The target is a bacterial sensory transduction regulator family protein from Burkholderiales, or possibly one domain of it: MAEIHQDNETERAAHDTAIESIGAEQLAEVLRRAGYRVTAAEHNGTVQLMSASQGVGFAVRFGNPVVGATPESGTAEARFLDYTMSCVLQVQGELPAELTAAWNRTKRFARLASHGAFLALEMDVIVAGGVSERHLRSTIELWDRLVQEFLLHLRSRPALAEQEAAARAAAETARQTSGTAADA

The starting binder is a nanobody of 125 residues: QVQLVETGGGLVQTGGSLRLSCKASGRIGEGYTMGWFRQAPGKERDFVAKIFLLLGSTTYADSVKGRFTISRDNASNMVYLLMNNLKPEDTAVYYCAAGYSGWGDLRDPSDYLYWGQGTQVTVSS

Predicted structure:
């Protein structure tokens, strides 16, 4: 009976150990324990993690490095104070301006931006100051929910595009009518 | 786990038409992109077409553009490939595949996670 309580405290204490910086393989293992398939890829000399939620791919891009925390041997990895979870989709056609504006006006925790033909949903996670593994798992669950909300939000794209096209047509007609009336 | 099953292959004359179907079993959500590939004897798998299930946006290989149409019915978990004006060089085993949208350009077979068993299409002269 005392062994059971002691084991639970030890496991809880290990879970609550502060993580003040994070490495790519360390975060990959947190993602894998949460049920995600994760691969690491190198882009421009930096490591990114690649995974997916609900059929949509996402990346983890590491942010500010810990100064002096570089691989000193084959067993150490670079450490970071924060990272960004990023989902980027290419969308054909013009994007309605309200698509990103409505998201950013009404949603918390993740920003939605357009970059040319691409939409990017991004969420920053800060590790600096210390977090638990439980916190990291909670941010992964939040990210999964945000991806779901993002997919639902994308369903509004055709309606918003039609509303903007109608508004432009109405404004053009009003200008033409106003100019015609002024001829007298 | 997603399982994909192709149907609709067969023998057809040059200039004829076929419609391939791909049934996805399991929970394949609208976030996936579905693709069709083909493999002629002695050759590698070549990209044919893909569709992003959520938005319906499509991409085609140049060799099939204007002749083939990929479509989906998300309610029934079906993806189709309508092949018109078939030519002998279209003869191949056709494979349905599923991959993560936004992960790579999804024109390479290695970008796809789930594959069907294939269905034979033979176009006679």
């Amino acid at each position: 009976m005392a062994e059971i309580h002691q084991d639970n405290e030890t496991e809880r204490a290990a879970h609550d150990t502060a993580i003040e910086s994070i490495g790519a393989e360390q975060l990959a293992e947190v993602l894998r324990r949460a049920g995600y398939r994760v691969t690491a890829a190198e882009h421009n000399g930096t490591v990114q993690l690649m995974s997916a939620s609900q059929g949509v791919g996402f990346a983890v891009r590491f942010g500010n490095p810990v100064v002096g925390a570089t691989p000193e041997s084959g067993t150490a990895e670079a450490r970071f104070l924060d990272y960004t979870m990023s989902c980027v989709l290419q969308v054909q056609g013009e994007l309605p301006a309200e698509l990103t504006a409505a998201w950013n006006r009404t949603k918390r925790f993740a920003r939605l931006a357009s970059h040319g033909a691409f939409l990017a949903l991004e969420m920053d996670v800060i590790v600096a100051g210390g977090v638990s593994e439980r916190h990291l798992r909670s941010t992964i669950e939040l990210w999964d929910r945000l991806v779901q909300e993002f997919l639902l939000h994308l369903r509004s794209r055709p309606a918003l595009a039609e509303q903007e096209a109608a508004a432009r047509a109405a404004a053009e007609t009003a200008r033409q009518t106003s100019g015609t009336a002024a001829d007298a | 786990q997603v399982q994909l099953v192709e149907t609709g292959g067969g023998l057809v004359q040059t200039g004829g038409s076929l419609r391939l179907s791909c049934k996805a079993s399991g929970r394949i959500g609208e976030g996936y992109t579905m693709g069709w590939f083909r493999q002629a004897p002695g050759k590698e798998r070549d990209f044919v077409a893909k569709i992003f299930l959520l938005l319906g946006s499509t991409t085609y290989a140049d060799s099939v553009k204007g002749r083939f149409t990929i479509s989906r019915d998300n309610a029934s978990n079906m993806v189709y490939l309508l092949m018109n004006n078939l030519k002998p060089e279209d003869t191949a085993v056709y494979y349905c595949a599923a991959g993560y949208s936004g992960w790579g350009d999804l024109r390479d077979p290695s970008d796809y996670l789930y594959w069907g068993q294939g269905t034979q299409v033979t176009v006679s002269s």

The site combines strand residues of the target (T39, M50 to A52, V56 to F58, V88 to Q90), loop residues (R37, G55, V91, Q92) and a helical patch (L151, L154, R155, R157). Numbering runs sequentially along each chain, without an antibody scheme. All structures and binding outcomes here come from a model, and none has been measured.

Each candidate makes one substitution in the template, the best design so far, and is compared with it. The starting nanobody is the first template.

## Candidate 1: L54F

In the binder's CDR2, L54 rests against the target's helical residues L151, L154 and R155. Replacing it with phenylalanine is predicted to weaken binding greatly, and the model finds no reliable pose. Both side chains are hydrophobic, so the likely problem is shape: a rigid ring may not fit where branched leucine does.

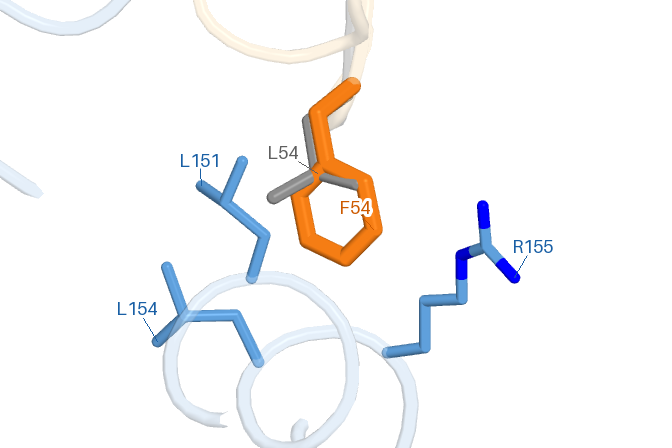
L54F beside target residues L151, L154 and R155, with the old side chain in gray, the new one in orange and the target's residues in blue. These views use one predicted model apiece and draw its polar contacts as dashes; the discussion ignores those that don't recur across predictions.

## Candidate 2: Y32I

Y32, in CDR1, lies against the target's G55. The isoleucine version is a poorer predicted binder, with no well-defined placement on the target. Glycine leaves its backbone exposed, and a flat ring probably covers that surface better than a short, branched side chain.

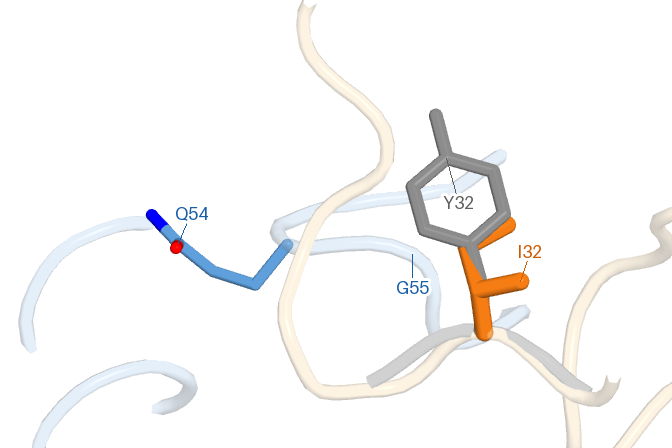
Y32I near the target's Q54 and G55.

## Candidate 3: G102H

G102, in CDR3, only grazes the target's V88 and L89. With histidine here, the nanobody is far less likely to bind, by the model, and its pose becomes uncertain. Light contact need not mean spare room: glycine may be what lets the loop lie so near the target's strands.

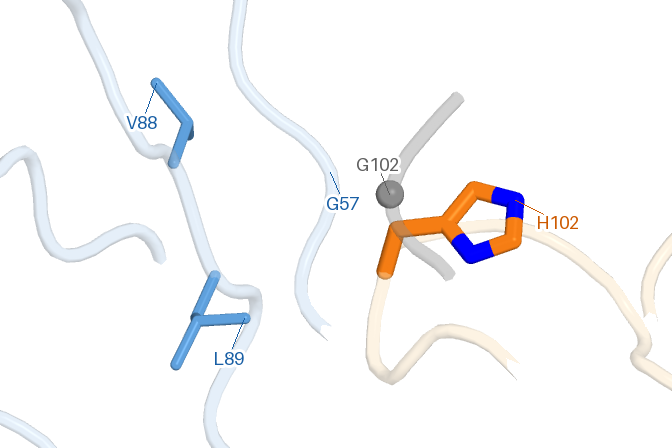
G102H with the target's G57, V88 and L89.

## Candidate 4: Y100E

The CDR3 residue Y100 sits against A52 and G55 of the target. Changing it to glutamate is expected to enhance affinity, and this candidate becomes the template.

E100 keeps both contacts, adds one with V56 and forms a salt bridge with the target's R37. Elsewhere in the binder, W103 now leans on R37, and S57 trades its packing against Q92 for hydrogen bonds to the backbone of Q90 and Q92. S101 loses its backbone hydrogen bond with G55. The new charge pair is the likeliest source of the gain, though the surrounding adjustments may contribute.

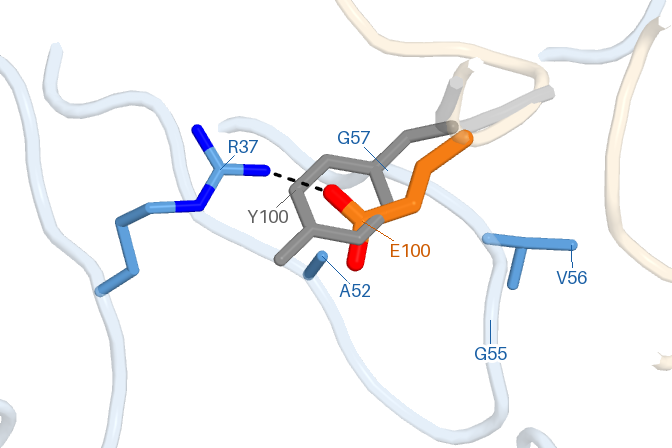
Y100E among the target's R37, A52, G55, V56 and G57.

## Candidate 5: E30L

In CDR1, E30 forms a salt bridge with R155 on the target's helical patch. Leucine in its place is predicted to impair binding. L30 makes no lasting contact with the target, presumably because a hydrocarbon side chain offers nothing to the arginine's charged tip.

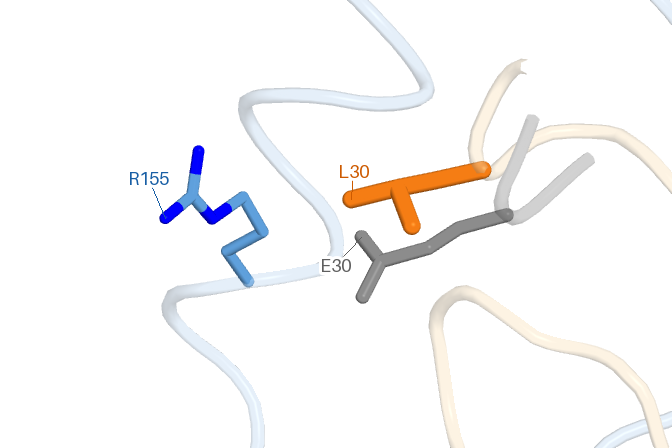
E30L and the target's R155.

## Candidate 6: G31Q

The neighboring binder residue, G31, brushes the target's G55 and V56. Glutamine here is expected to reduce affinity sharply, and no dependable complex emerges. The added side chain may crowd the target, or CDR1 may need a backbone bend that glycine adopts more easily.

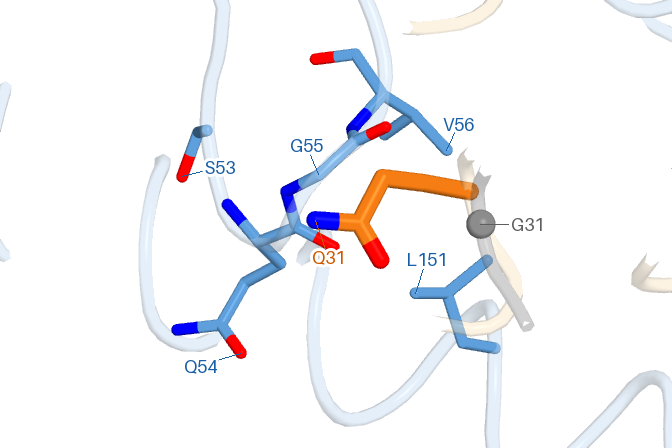
G31Q beside the target's S53 to V56 and L151.

## Candidate 7: D105F

D105, in CDR3, has no persistent contact with the target. Substituting phenylalanine gives a much poorer predicted binder that the model cannot place with confidence. The contacts do not explain this result, although an effect on the shape of CDR3 is possible.

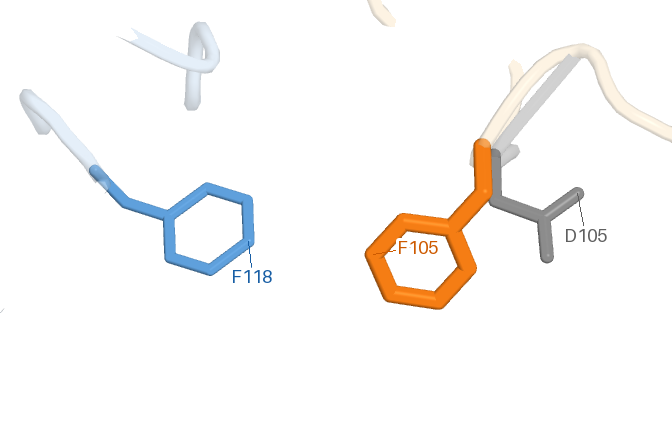
D105F with the target's F118.

## Candidate 8: G102I

In the current template, the binder's G102 lightly touches the target's G57, F58, V88 and L89. Isoleucine is predicted to weaken binding severely, leaving the pose unresolved. It would suit these mostly hydrophobic neighbors chemically, yet it fares as histidine does. Two such different side chains giving the same result suggests a shortage of space or a need for glycine's flexibility.

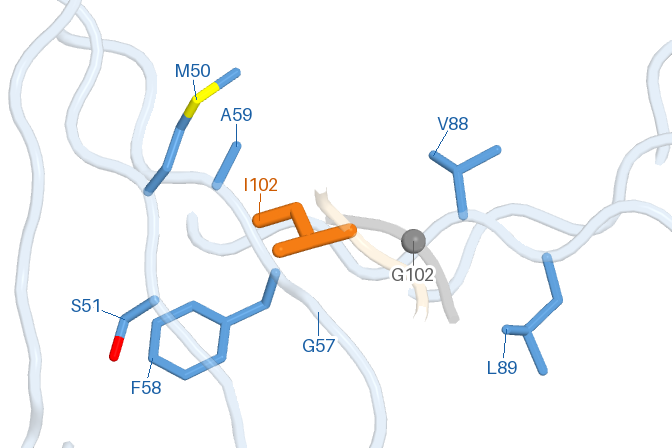
G102I among the target's M50, S51, G57 to A59, V88 and L89.

## Candidate 9: L55Y

L55, in CDR2, lies against the target's R157 in the template. A tyrosine at this position makes the nanobody much less likely to bind, by the model, which offers no convincing pose. Tyrosine can stack well on arginine, but here the longer ring and its hydroxyl probably fit poorly between the target's helical patch and the loop around V91.

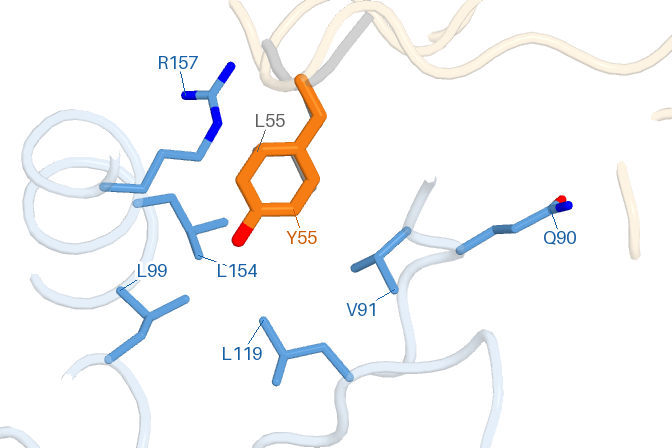
L55Y with target residues including Q90, V91, L154 and R157.

## Candidate 10: K50Q

The binder's K50, at the start of CDR2, makes only marginal contact with the target's Q90. Exchanging it for glutamine is predicted to impair binding substantially, and the complex is no longer well defined. So faint a contact hardly accounts for the loss. The lysine's charge or length may instead help to organize the nanobody's own loops.

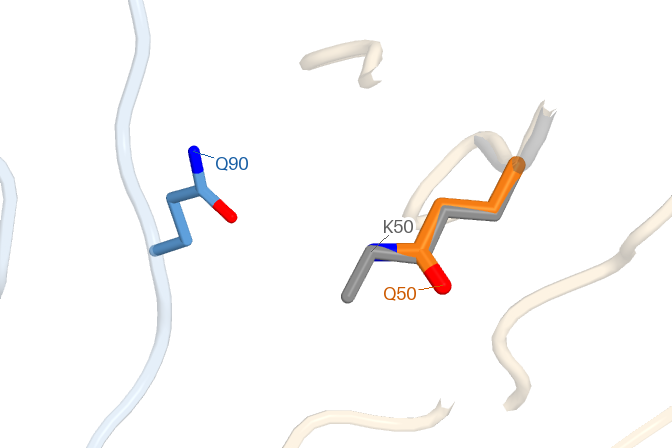
K50Q next to the target's Q90.

## Candidate 11: L54Y

The binder's L54 now nestles against L151 and L154 of the target. With tyrosine, a large drop in affinity is expected, and the model settles on no trustworthy arrangement. This echoes the phenylalanine result and supports the inference that the patch lacks room for an aromatic ring, with or without a hydroxyl.

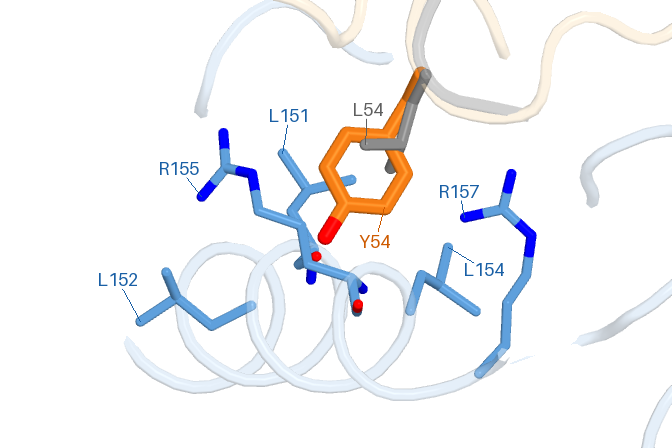
L54Y beside the target's L151, L152, L154, R155 and R157.

## Candidate 12: S57R

In CDR2, S57 hydrogen-bonds to the backbone of the target's Q90 and Q92 and touches V91. The arginine variant is a far poorer predicted binder, without a credible pose. Serine's short reach lets it bond to a backbone at close range, whereas arginine would probably push the two chains apart.

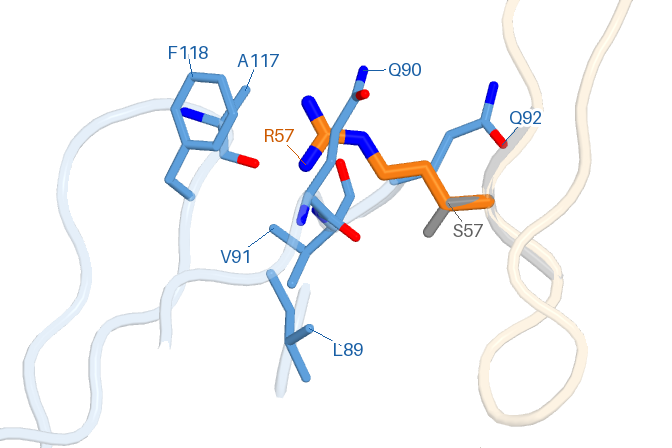
S57R with the target's L89 to Q92, A117 and F118.

## Candidate 13: T58S

The next binder residue, T58, makes two kinds of hydrogen bond with the target's Q92, one of them through the backbone. Serine leaves predicted binding essentially unchanged, and the template keeps its threonine.

S58 retains the backbone bond but loses the other, and the binder's S57 loses its bond to the backbone of Q90. Those two bonds appear dispensable here, perhaps because the retained backbone link does more to hold CDR2 in place.

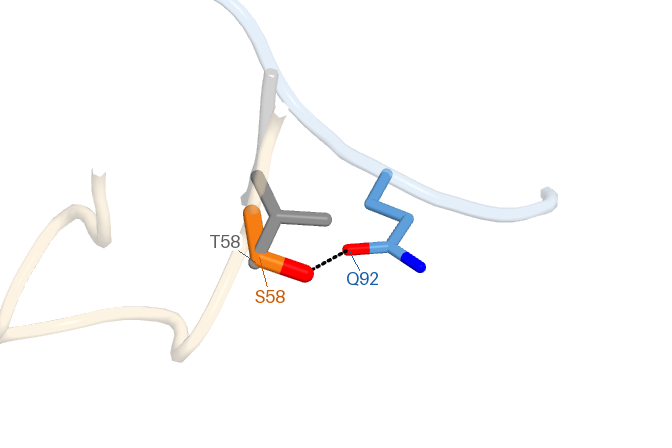
T58S and the target's Q92.

## Candidate 14: F52M

F52, also in CDR2, presses on L89 in a strand of the target. Methionine is predicted to weaken binding markedly, and the nanobody's placement becomes unreliable. Although still hydrophobic, a slim, flexible side chain probably cannot replace the broad, firm surface of the ring.

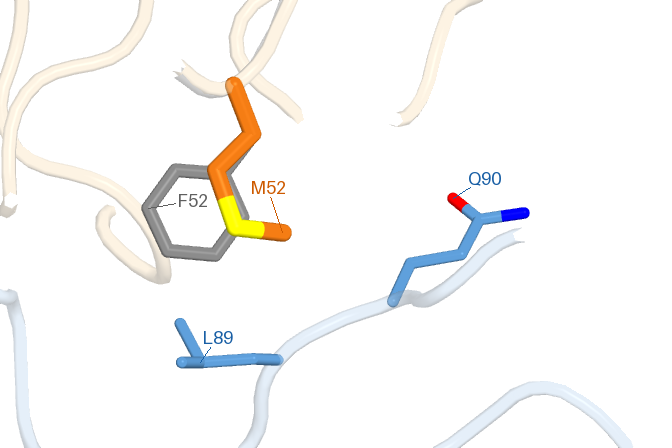
F52M beside the target's L89 and Q90.

## Candidate 15: E30N

The template's E30 is still paired by charge with the target's R155. With asparagine, the design is far less likely to bind, by the model, and no clear pose remains. An amide can hydrogen-bond to arginine but cannot form a salt bridge. Together with the leucine result, this points to a need for negative charge, though the contacts do not show why asparagine costs more.

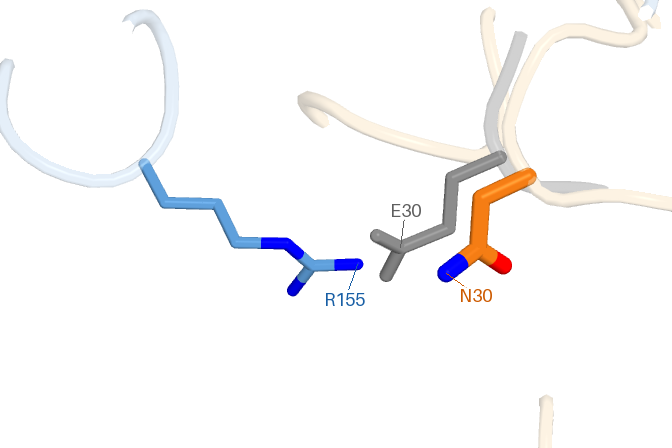
E30N and the target's R155.

## Candidate 16: E30D

This substitution shortens the binder's E30, the salt-bridge partner of the target's R155, by one carbon. Aspartate is predicted to improve binding, so it joins E100 in a new template.

D30 preserves the salt bridge, and the binder's L54 gains a backbone hydrogen bond to the target's R157. The shorter acid may let the nanobody sit closer to the helical patch. Aspartate and asparagine are nearly the same size, so their opposite outcomes suggest that shortening helps only when the charge is kept.

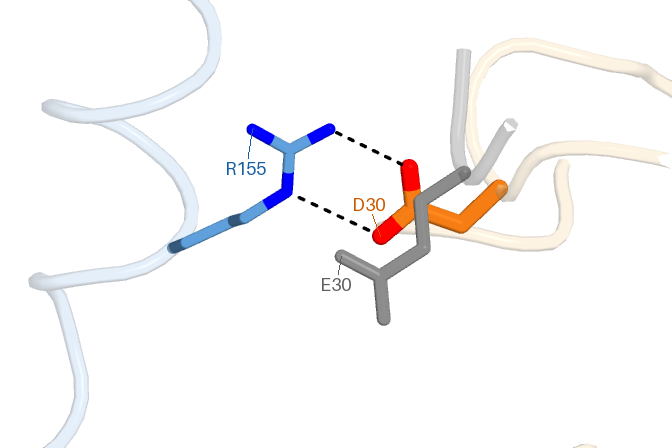
E30D and the target's R155.

## Candidate 17: S57L

In this template, the binder's S57 bonds to the backbone of Q90 and Q92 while resting against Q90 and V91 of the target. Leucine is expected to reduce affinity heavily, and the model cannot seat the nanobody reliably. Like arginine, it adds bulk and removes the hydroxyl, so the position seems to call for a small polar side chain.

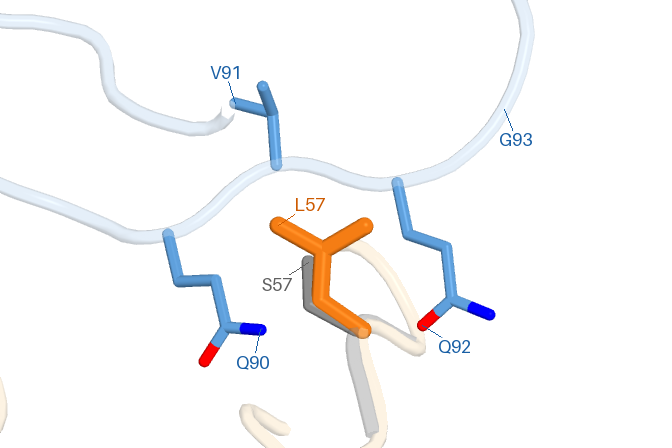
S57L along the target's Q90 to G93.

## Candidate 18: L54G

The binder's L54 contacts the target's L154 and makes a backbone hydrogen bond to R157. Removing its side chain is predicted to impair binding drastically, with the pose left in doubt. Glycine could in principle keep the backbone bond, but it gives up the hydrophobic contact and may loosen the loop. Since both aromatic rings also fare badly, leucine appears well matched to the space.

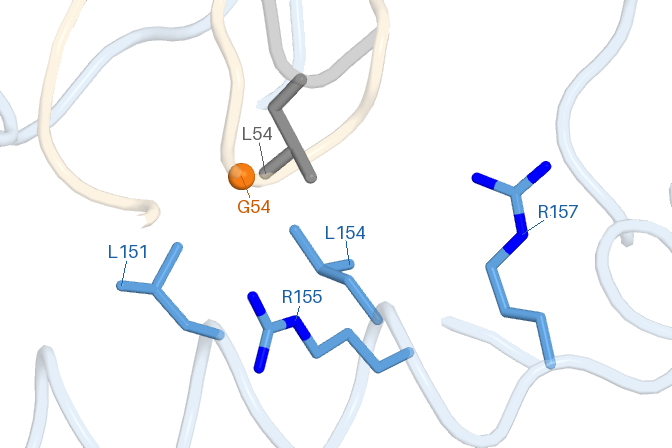
L54G beside the target's L151, L154, R155 and R157.

## What the predictions favor

The best design overall carries E30D+Y100E: QVQLVETGGGLVQTGGSLRLSCKASGRIGDGYTMGWFRQAPGKERDFVAKIFLLLGSTTYADSVKGRFTISRDNASNMVYLLMNNLKPEDTAVYYCAAGESGWGDLRDPSDYLYWGQGTQVTVSS

It is a much better predicted binder than the starting nanobody, although its modelled interface is only moderately certain.

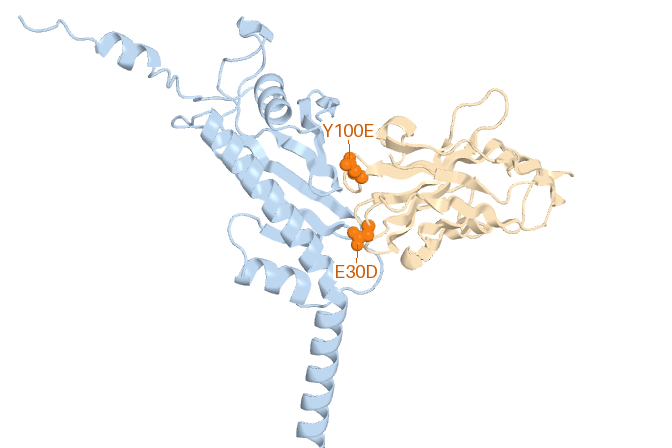
The whole final complex, with the target in pale blue, the binder in pale orange and the side chains of D30 and E100 as orange spheres.

The predictions favor acidic side chains facing two of the target's arginines: aspartate at binder position 30 for R155, and glutamate at 100 for R37. Between them, hydrophobic contacts seem to depend on shape, with the binder's F52 on L89, L54 on L154, and L55 on V91 and R157.

Along the target's Q90 to Q92, the model favors the small hydroxyl side chain of S57 and accepts threonine or serine at 58, while T59 adds a hydrogen bond to Q90. In CDR3, S101 pairs backbone to backbone with the target's G57, W103 covers R37, T39 and M50 to A52, and L113 also touches R37, though none of these three binder positions is varied.

The changes to avoid in the binder, by these predictions, are a neutral residue at 30, added bulk at G31, S57 or G102, aromatic rings at 54 or 55, glycine at 54, and loss of the ring at 32 or 52. K50 and D105 are also best kept, even though they make little or no contact with the target.